The target is the self-protective colicin-like immunity protein from Lysinibacillus.

Target sequence: MINGQNVTSIIEKMKKLHINDPSITIYWDQLILEFNDVNDTIRFLDDCTEEEIGWLSSVFDDLAFKFQSKEYAECLKRLDEKYPDNVLSNLVELAESCID

Starting minibinder sequence: SLKYWFAFIQALRRARKIVRKGHMEGLTKAEIKAEVMKLLDKVYPQFVNDEAYLEALDYQIKS

Modelled complex:
């Protein structure tokens, strides 16, 4: 089960960083750790807002390599169609390339 | 604009992975930056000459 309050807290911290603040790497690592189960992740991402998907998109390539899942790639494709301004098309391609 | 920021943090995260791999392989800072520029040219061309992005990249390379 994904800890939605923790994910939201991490996103809010990322939003407060200066553009050059190296602390963003701490928040990337924390986000990647929150998403351990591919099915829980898909359900969580499908319920996120457009803005939440945008901020989370910075770790989508990490999750593609972690899960190597057709279902995850299909999730990203749905999100790309739903939120074209979130710049997901290359990440969909990457996730598709990770499928065994 | 949020579109700019979402692309920015995507590009920076992917760049950091290139930076860390380059350090592990013993590449120079110039070589690492050249590898990141290949990613930018192909996927995120808006950042090739973006002063803010290039400054953030330099911080990532130093760490």
């Amino acid at each position: 089960m994904i800890n939605g309050q923790n994910v939201t807290s991490i996103i809010e911290k990322m939003k407060k960083l200066h553009i050059n603040d190296p602390s963003i790497t701490i928040y990337w690592d924390q986000l990647i750790l929150e998403f351990n189960d591919v099915n829980d992740t898909i359900r969580f991402l499908d319920d996120c807002t457009e803005e939440e998907i945008g901020w989370l998109s910075s770790v989508f390539d990490d999750l593609a390599f972690k899960f190597q899942s057709k279902e995850y790639a299909e999730c990203l494709k749905r999100l790309d169609e739903k939120y074209p301004d979130n710049v997901l098309s290359n990440l969909v391609e990457l996730a598709e390339s990770c499928i065994d | 604009s949020l579109k700019y920021w979402f692309a920015f943090i995507q590009a920076l995260r992917r760049a950091r992975k290139i930076v860390r791999k380059g350090h592990m392989e013993g590449l120079t800072k110039a070589e690492i930056k050249a590898e990141v520029m290949k990613l930018l040219d192909k996927v995120y061309p808006q950042f090739v000459n973006d002063e803010a992005y290039l400054e953030a990249l330099d911080y990532q390379i130093k760490s």

Every structure and binding outcome here comes from prediction, and none has been measured.

Q: In the binder's first helix, Phe8 rests on target Ile19, while Gln10 touches target Leu91 and hydrogen-bonds to Ser57 and the backbone of Asn86 and Val87. What happens to binding in the F8Y, Q10T design?

A: It likely goes far down, and no reliable pose emerges. Threonine may be too short for glutamine's hydrogen bonds, though F8Y could share the blame. The starting design remains the template, the best so far, on which each replacement is made.

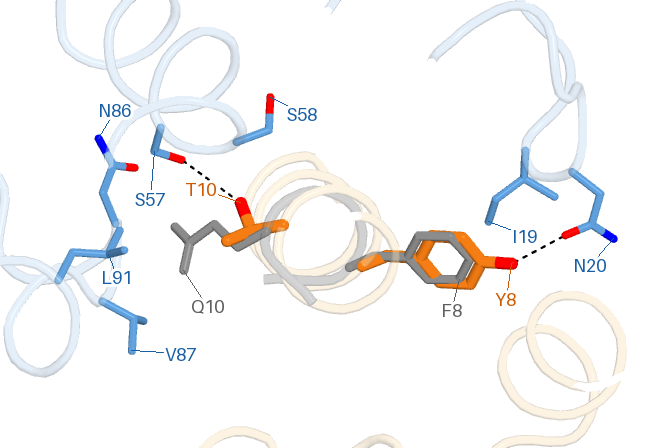
F8Y and Q10T near target Ile19, Ser57, Asn86 and Val87, with old side chains gray, new ones orange and target residues blue. In every panel, a dashed line is a polar contact in that particular model; the text counts only contacts that most of the models share.

Q: Binder Phe6 lies against target Glu51, Gly54, Trp55 and Asn86, and binder Leu12 against target Trp28. Is binding enhanced by F6H with L12V?

A: No, it is predicted to diminish. The binder shifts, His6 meets target Asn86 and bonds to the Asp85 backbone, and Val12 only grazes target Asn20. Both replacements shrink the hydrophobic surface, which may loosen the fit.

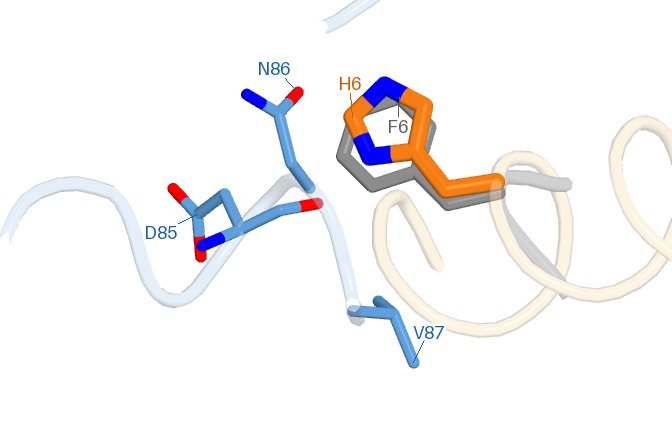
F6H near target Asp85, Asn86 and Val87, with the old binder laid onto the new pose.

Q: Binder Arg13 lies along target Trp28 and Ser58 and forms a salt bridge with Asp62. How does R13H affect complex formation?

A: It is predicted to be strongly disfavoured. His13 touches target Ile24 and hydrogen-bonds to Trp28 and Ser58, but misses Asp62. Losing that link, along with contacts at target Asn86 and Val87, probably outweighs the gains.

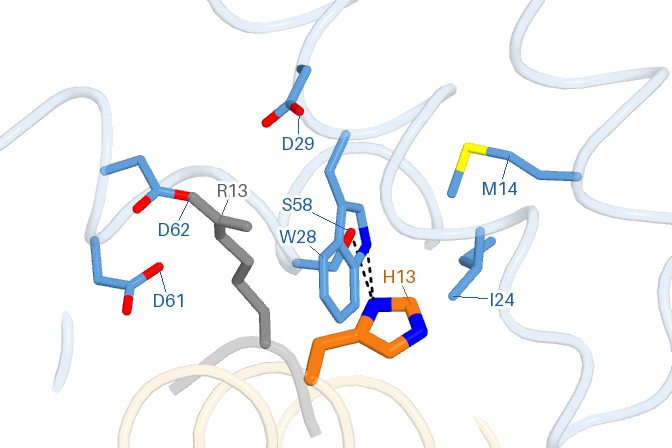
R13H among target Ile24, Trp28, Ser58 and Asp62.

Q: Binder Lys17 forms salt bridges with target Asp61 and Asp62. True or false: K17H makes a weaker binder.

A: True, it is predicted to weaken. His17 hydrogen-bonds to the same aspartates and touches target Phe65, but a mostly neutral ring probably suits this acidic patch less than a positive charge does.

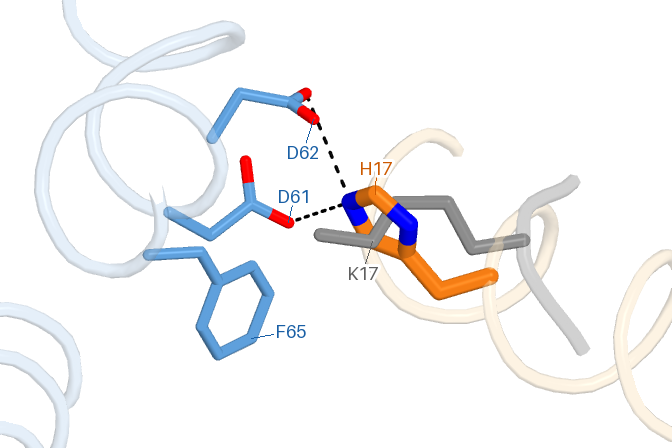
K17H beside target Asp61, Asp62 and Phe65.

Q: Binder Ile9 touches target Trp55 and Ser58. Would I9Y help or hurt the interaction?

A: Help, according to the prediction. Tyr9 reaches target Ile19, Ile24, Trp28 and Trp55, and its larger ring seems to fill this hydrophobic hollow better. Binder Leu2 and Tyr4 also come into contact. I9Y joins the template.

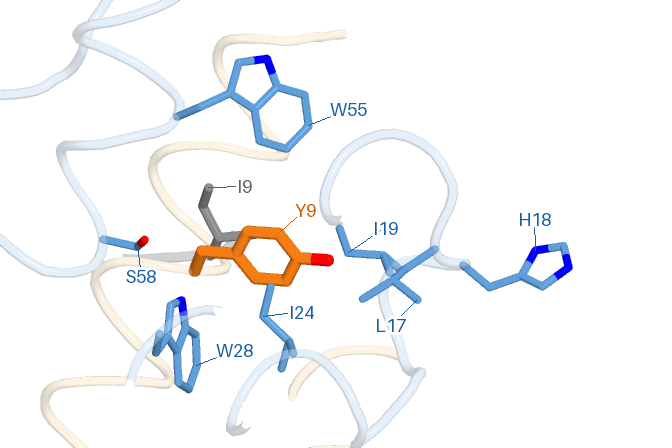
I9Y among target Ile19, Ile24, Trp28 and Trp55.

Q: Binder Gln10 still bonds to target Ser57, Asn86 and Val87, while Ala52, in the binder's third helix, brushes target Asn20. Does Q10W with A52S weaken or strengthen binding?

A: It greatly weakens predicted binding. The pose moves, and Trp10 keeps a hydrogen bond to target Ser57 but loses those to the backbone. Ser52 only skims target Ile19 and Asn20. The bulky indole is the likelier culprit, though it is not tested alone.

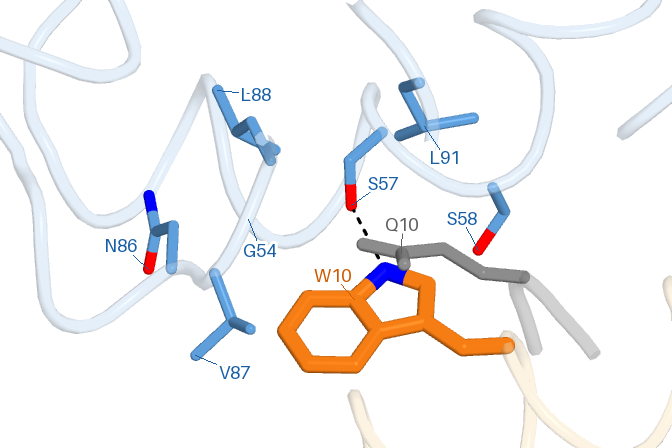
Q10W near target Ser57, Asn86, Val87 and Leu91.

Q: Binder Arg13 now pairs with target Asp29 as well as Asp62. What happens to binding in the R13L design?

A: It likely drops sharply. In a shifted pose, Leu13 sits against target Ile24, Trp28 and Ser58. It offers the aspartates no polar partner, so packing alone appears insufficient here.

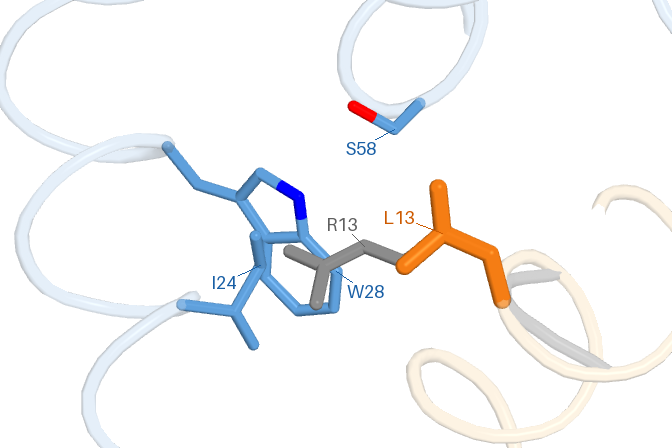
R13L near target Ile24, Trp28 and Ser58, with the old binder overlaid on the new pose.

Q: Binder Arg13 holds those aspartates, and Tyr59, in the third helix, leans on target Pro22. Is binding enhanced by R13M with Y59L?

A: No, it is predicted to be much diminished. The binder moves, Met13 meets target Ile24, Trp28 and Ser58, and Leu59 scarcely reaches target Asn20. The missing polar links may again matter, as may the lost proline contact.

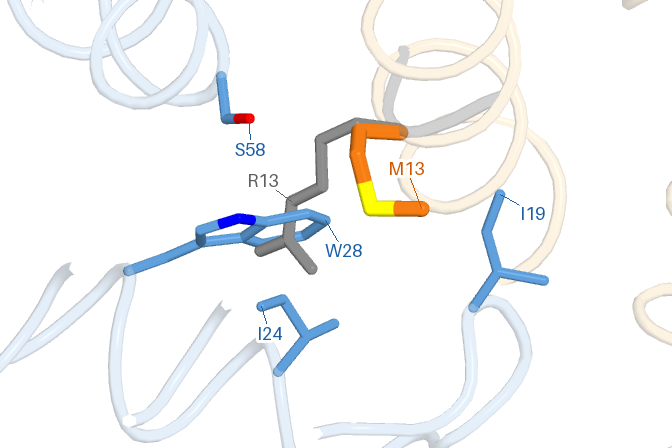
R13M near target Ile24, Trp28 and Ser58, with the old binder superposed on the new pose.

Q: Binder Phe6 covers target Gly54, Trp55 and Asn86. What does F6L do to complex formation?

A: The complex is predicted to be heavily disfavoured. Leu6 touches the same residues, so its contacts do not explain the drop. Perhaps a broad, flat ring covers the surface over a glycine better than a branched chain does.

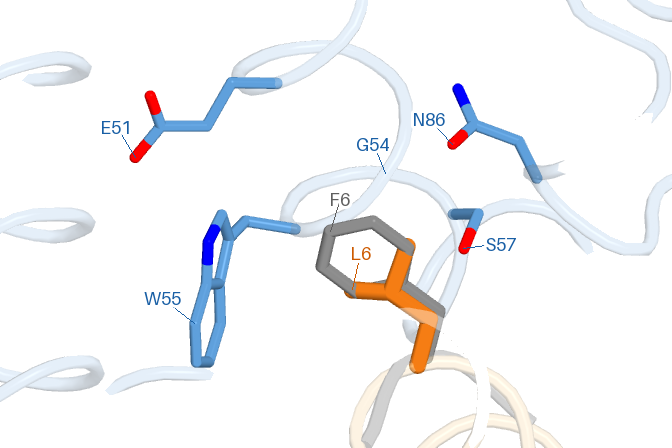
F6L against target Gly54, Trp55 and Asn86.

Q: Binder Lys3 rests on target Val87, whose backbone binder Gln10 bonds to. True or false: K3L with Q10V makes a weaker binder.

A: True, it is predicted to be far weaker, with no trustworthy pose. Valine's side chain cannot hydrogen-bond, a plausible cause, although K3L may contribute.

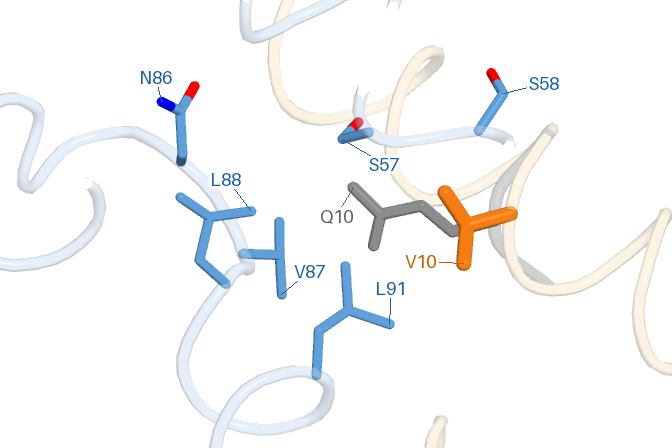
Q10V near target Ser57, Asn86, Val87 and Leu91.

Q: Return to binder Phe6, over target Gly54, Trp55 and Asn86. Would F6Y help or hurt?

A: Neither, really, in the prediction. Tyr6 keeps those contacts, supporting the idea that a six-membered aromatic ring is what counts. The template retains phenylalanine.

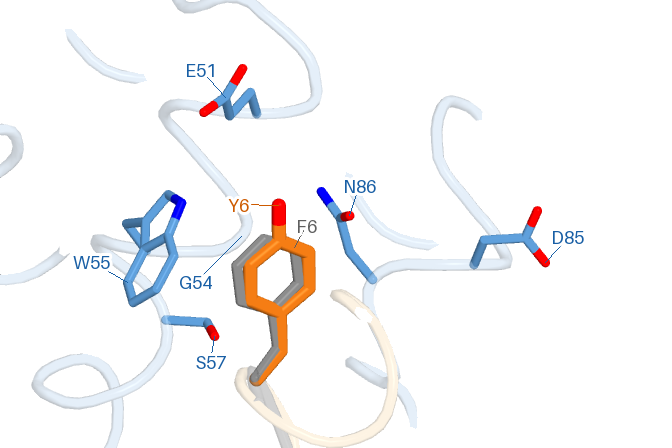
F6Y against target Gly54, Trp55 and Asn86.

Q: Val43, in the binder's second helix, touches target Asn90 and hydrogen-bonds to it through its own backbone. Does V43K weaken or strengthen binding?

A: It strengthens predicted binding. Lys43 keeps those contacts and adds a salt bridge to target Glu93. Binder Arg14 also settles on target Leu94, and binder Tyr44 on target Asn90, so the gain may be spread across this patch. V43K enters the template.

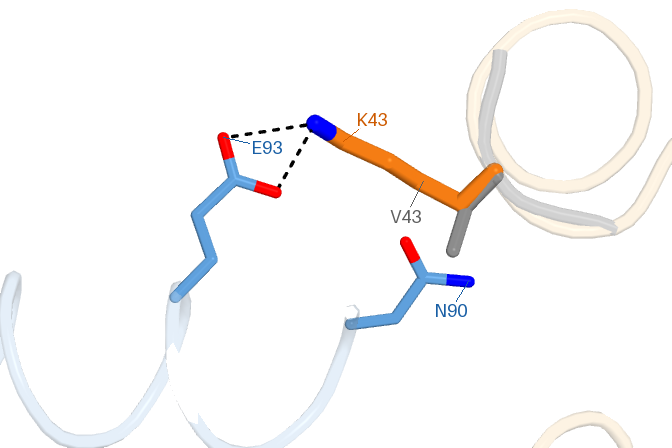
V43K beside target Asn90 and Glu93.

Q: Binder Phe6 covers target Gly54, Trp55 and Asn86, while binder Gln10 links target Ser57 to Asn86 and Val87. What happens to binding in the F6M, Q10V design?

A: It likely falls a long way. Met6 retains only target Gly54, and Val10 touches target Ser57 and Leu91 without hydrogen bonds. The loss of the ring, the amide or both could be responsible.

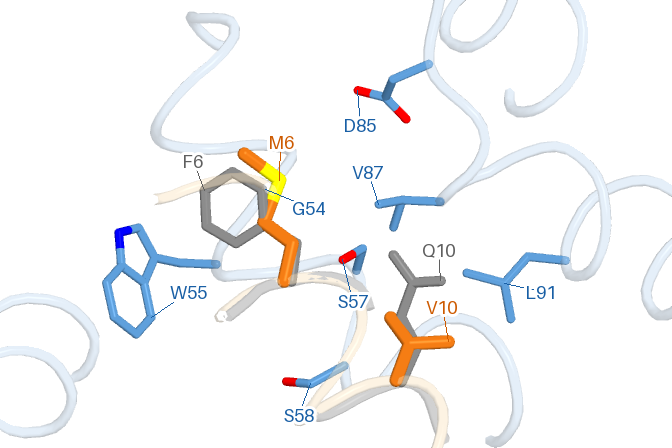
F6M and Q10V near target Gly54, Trp55, Ser57 and Leu91.

Q: Binder Trp5 lies on target Ile19 and Trp55, and binder Lys43 pairs with target Glu93. Is binding enhanced by W5T with K43E?

A: No, it is predicted to be essentially unaltered, and the template stands. Thr5 keeps the same neighbours, while Glu43 holds target Asn90 but loses the salt bridge. That bridge may be dispensable, unless the replacements offset each other.

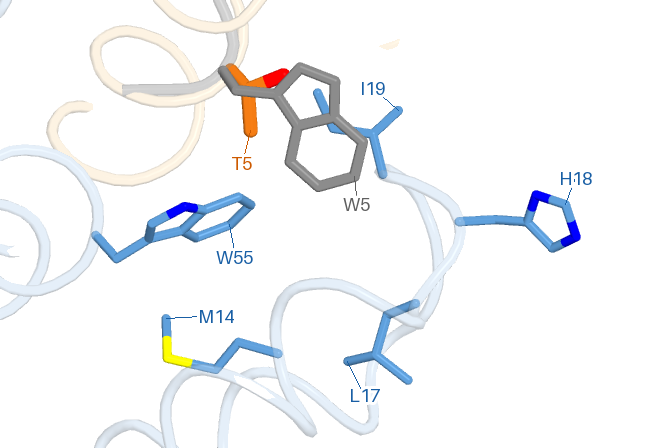
W5T near target His18, Ile19 and Trp55.

Q: Binder Arg13 still bridges to target Asp29 and Asp62, while Lys62, in the binder's third helix, makes no lasting contact. How does R13N with K62N affect complex formation?

A: It is predicted to be favoured. Asn13 touches target Trp28 and hydrogen-bonds to Asp62 and the Ser58 backbone, while binder Arg16 takes over target Asp29. Both aspartates thus keep partners, which may explain why arginine can go. Binder Asn62 has no steady contact, but its share cannot be separated. Both replacements join the template.

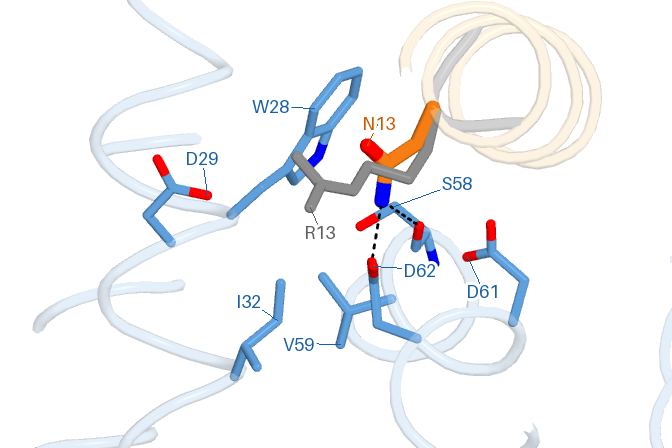
R13N among target Trp28, Asp29, Ser58 and Asp62.

Q: Binder Arg16 touches target Thr25 and pairs with Asp29. True or false: R16L makes a weaker binder.

A: False; predicted binding barely shifts, and the template keeps arginine. Leu16 only brushes target Thr25 and Trp28. New hydrogen bonds, from binder Asn13 to target Asp61 and from binder Arg14 to the target's Asn90 backbone, may compensate.

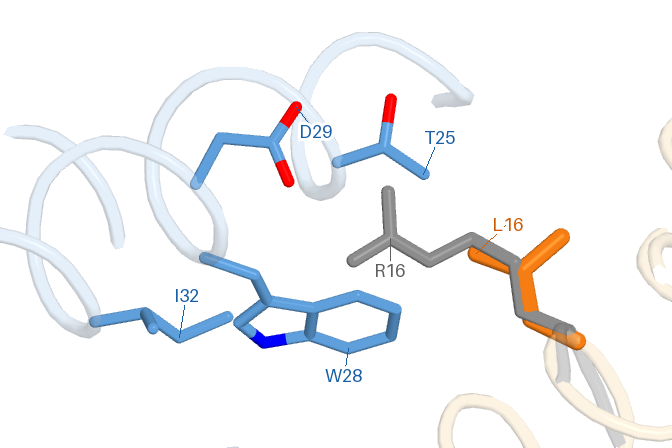
R16L near target Thr25, Trp28 and Asp29.

Q: Binder Trp5 now contacts target His18, Ile19 and Trp55. Does W5R weaken or strengthen binding?

A: Neither; predicted binding is steady. Arg5 lies along target Ile19 and Trp55 and bonds to the Leu17 backbone, suggesting that this position needs no ring. The template keeps tryptophan.

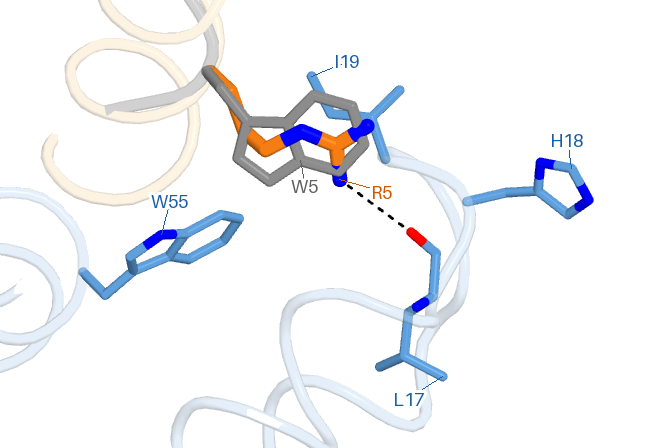
W5R beside target Leu17, His18, Ile19 and Trp55.

The best design overall carries I9Y, R13N, V43K and K62N, and is predicted to bind far better than the start, with a confidently modelled interface.

Final sequence: SLKYWFAFYQALNRARKIVRKGHMEGLTKAEIKAEVMKLLDKKYPQFVNDEAYLEALDYQINS

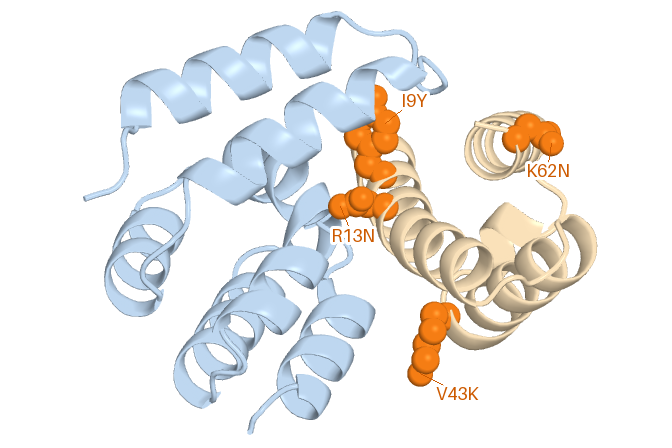
The final complex, with the target pale blue, the binder pale orange and side chains that differ from the start as orange spheres.

The predictions favour a binder whose first helix carries most of the interface. They prefer phenylalanine or tyrosine at position 6, over target Gly54 and Trp55, and tyrosine at 9, between target Trp28 and Trp55. Glutamine at 10 ties target Ser57 to the backbone of Asn86 and Val87; every design replacing it fares far worse, though each also carries another replacement. Position 13 appears to need a polar group that reaches target Asp62, as asparagine and arginine do, and lysine at 17 suits target Asp61 and Asp62.

In the second helix, lysine outranks valine at 43, though its charge may not be essential. Binder positions 5 and 16 look more forgiving. The predictions argue against leucine at 6, giving up the amide at 10, histidine or a nonpolar chain at 13, and histidine at 17.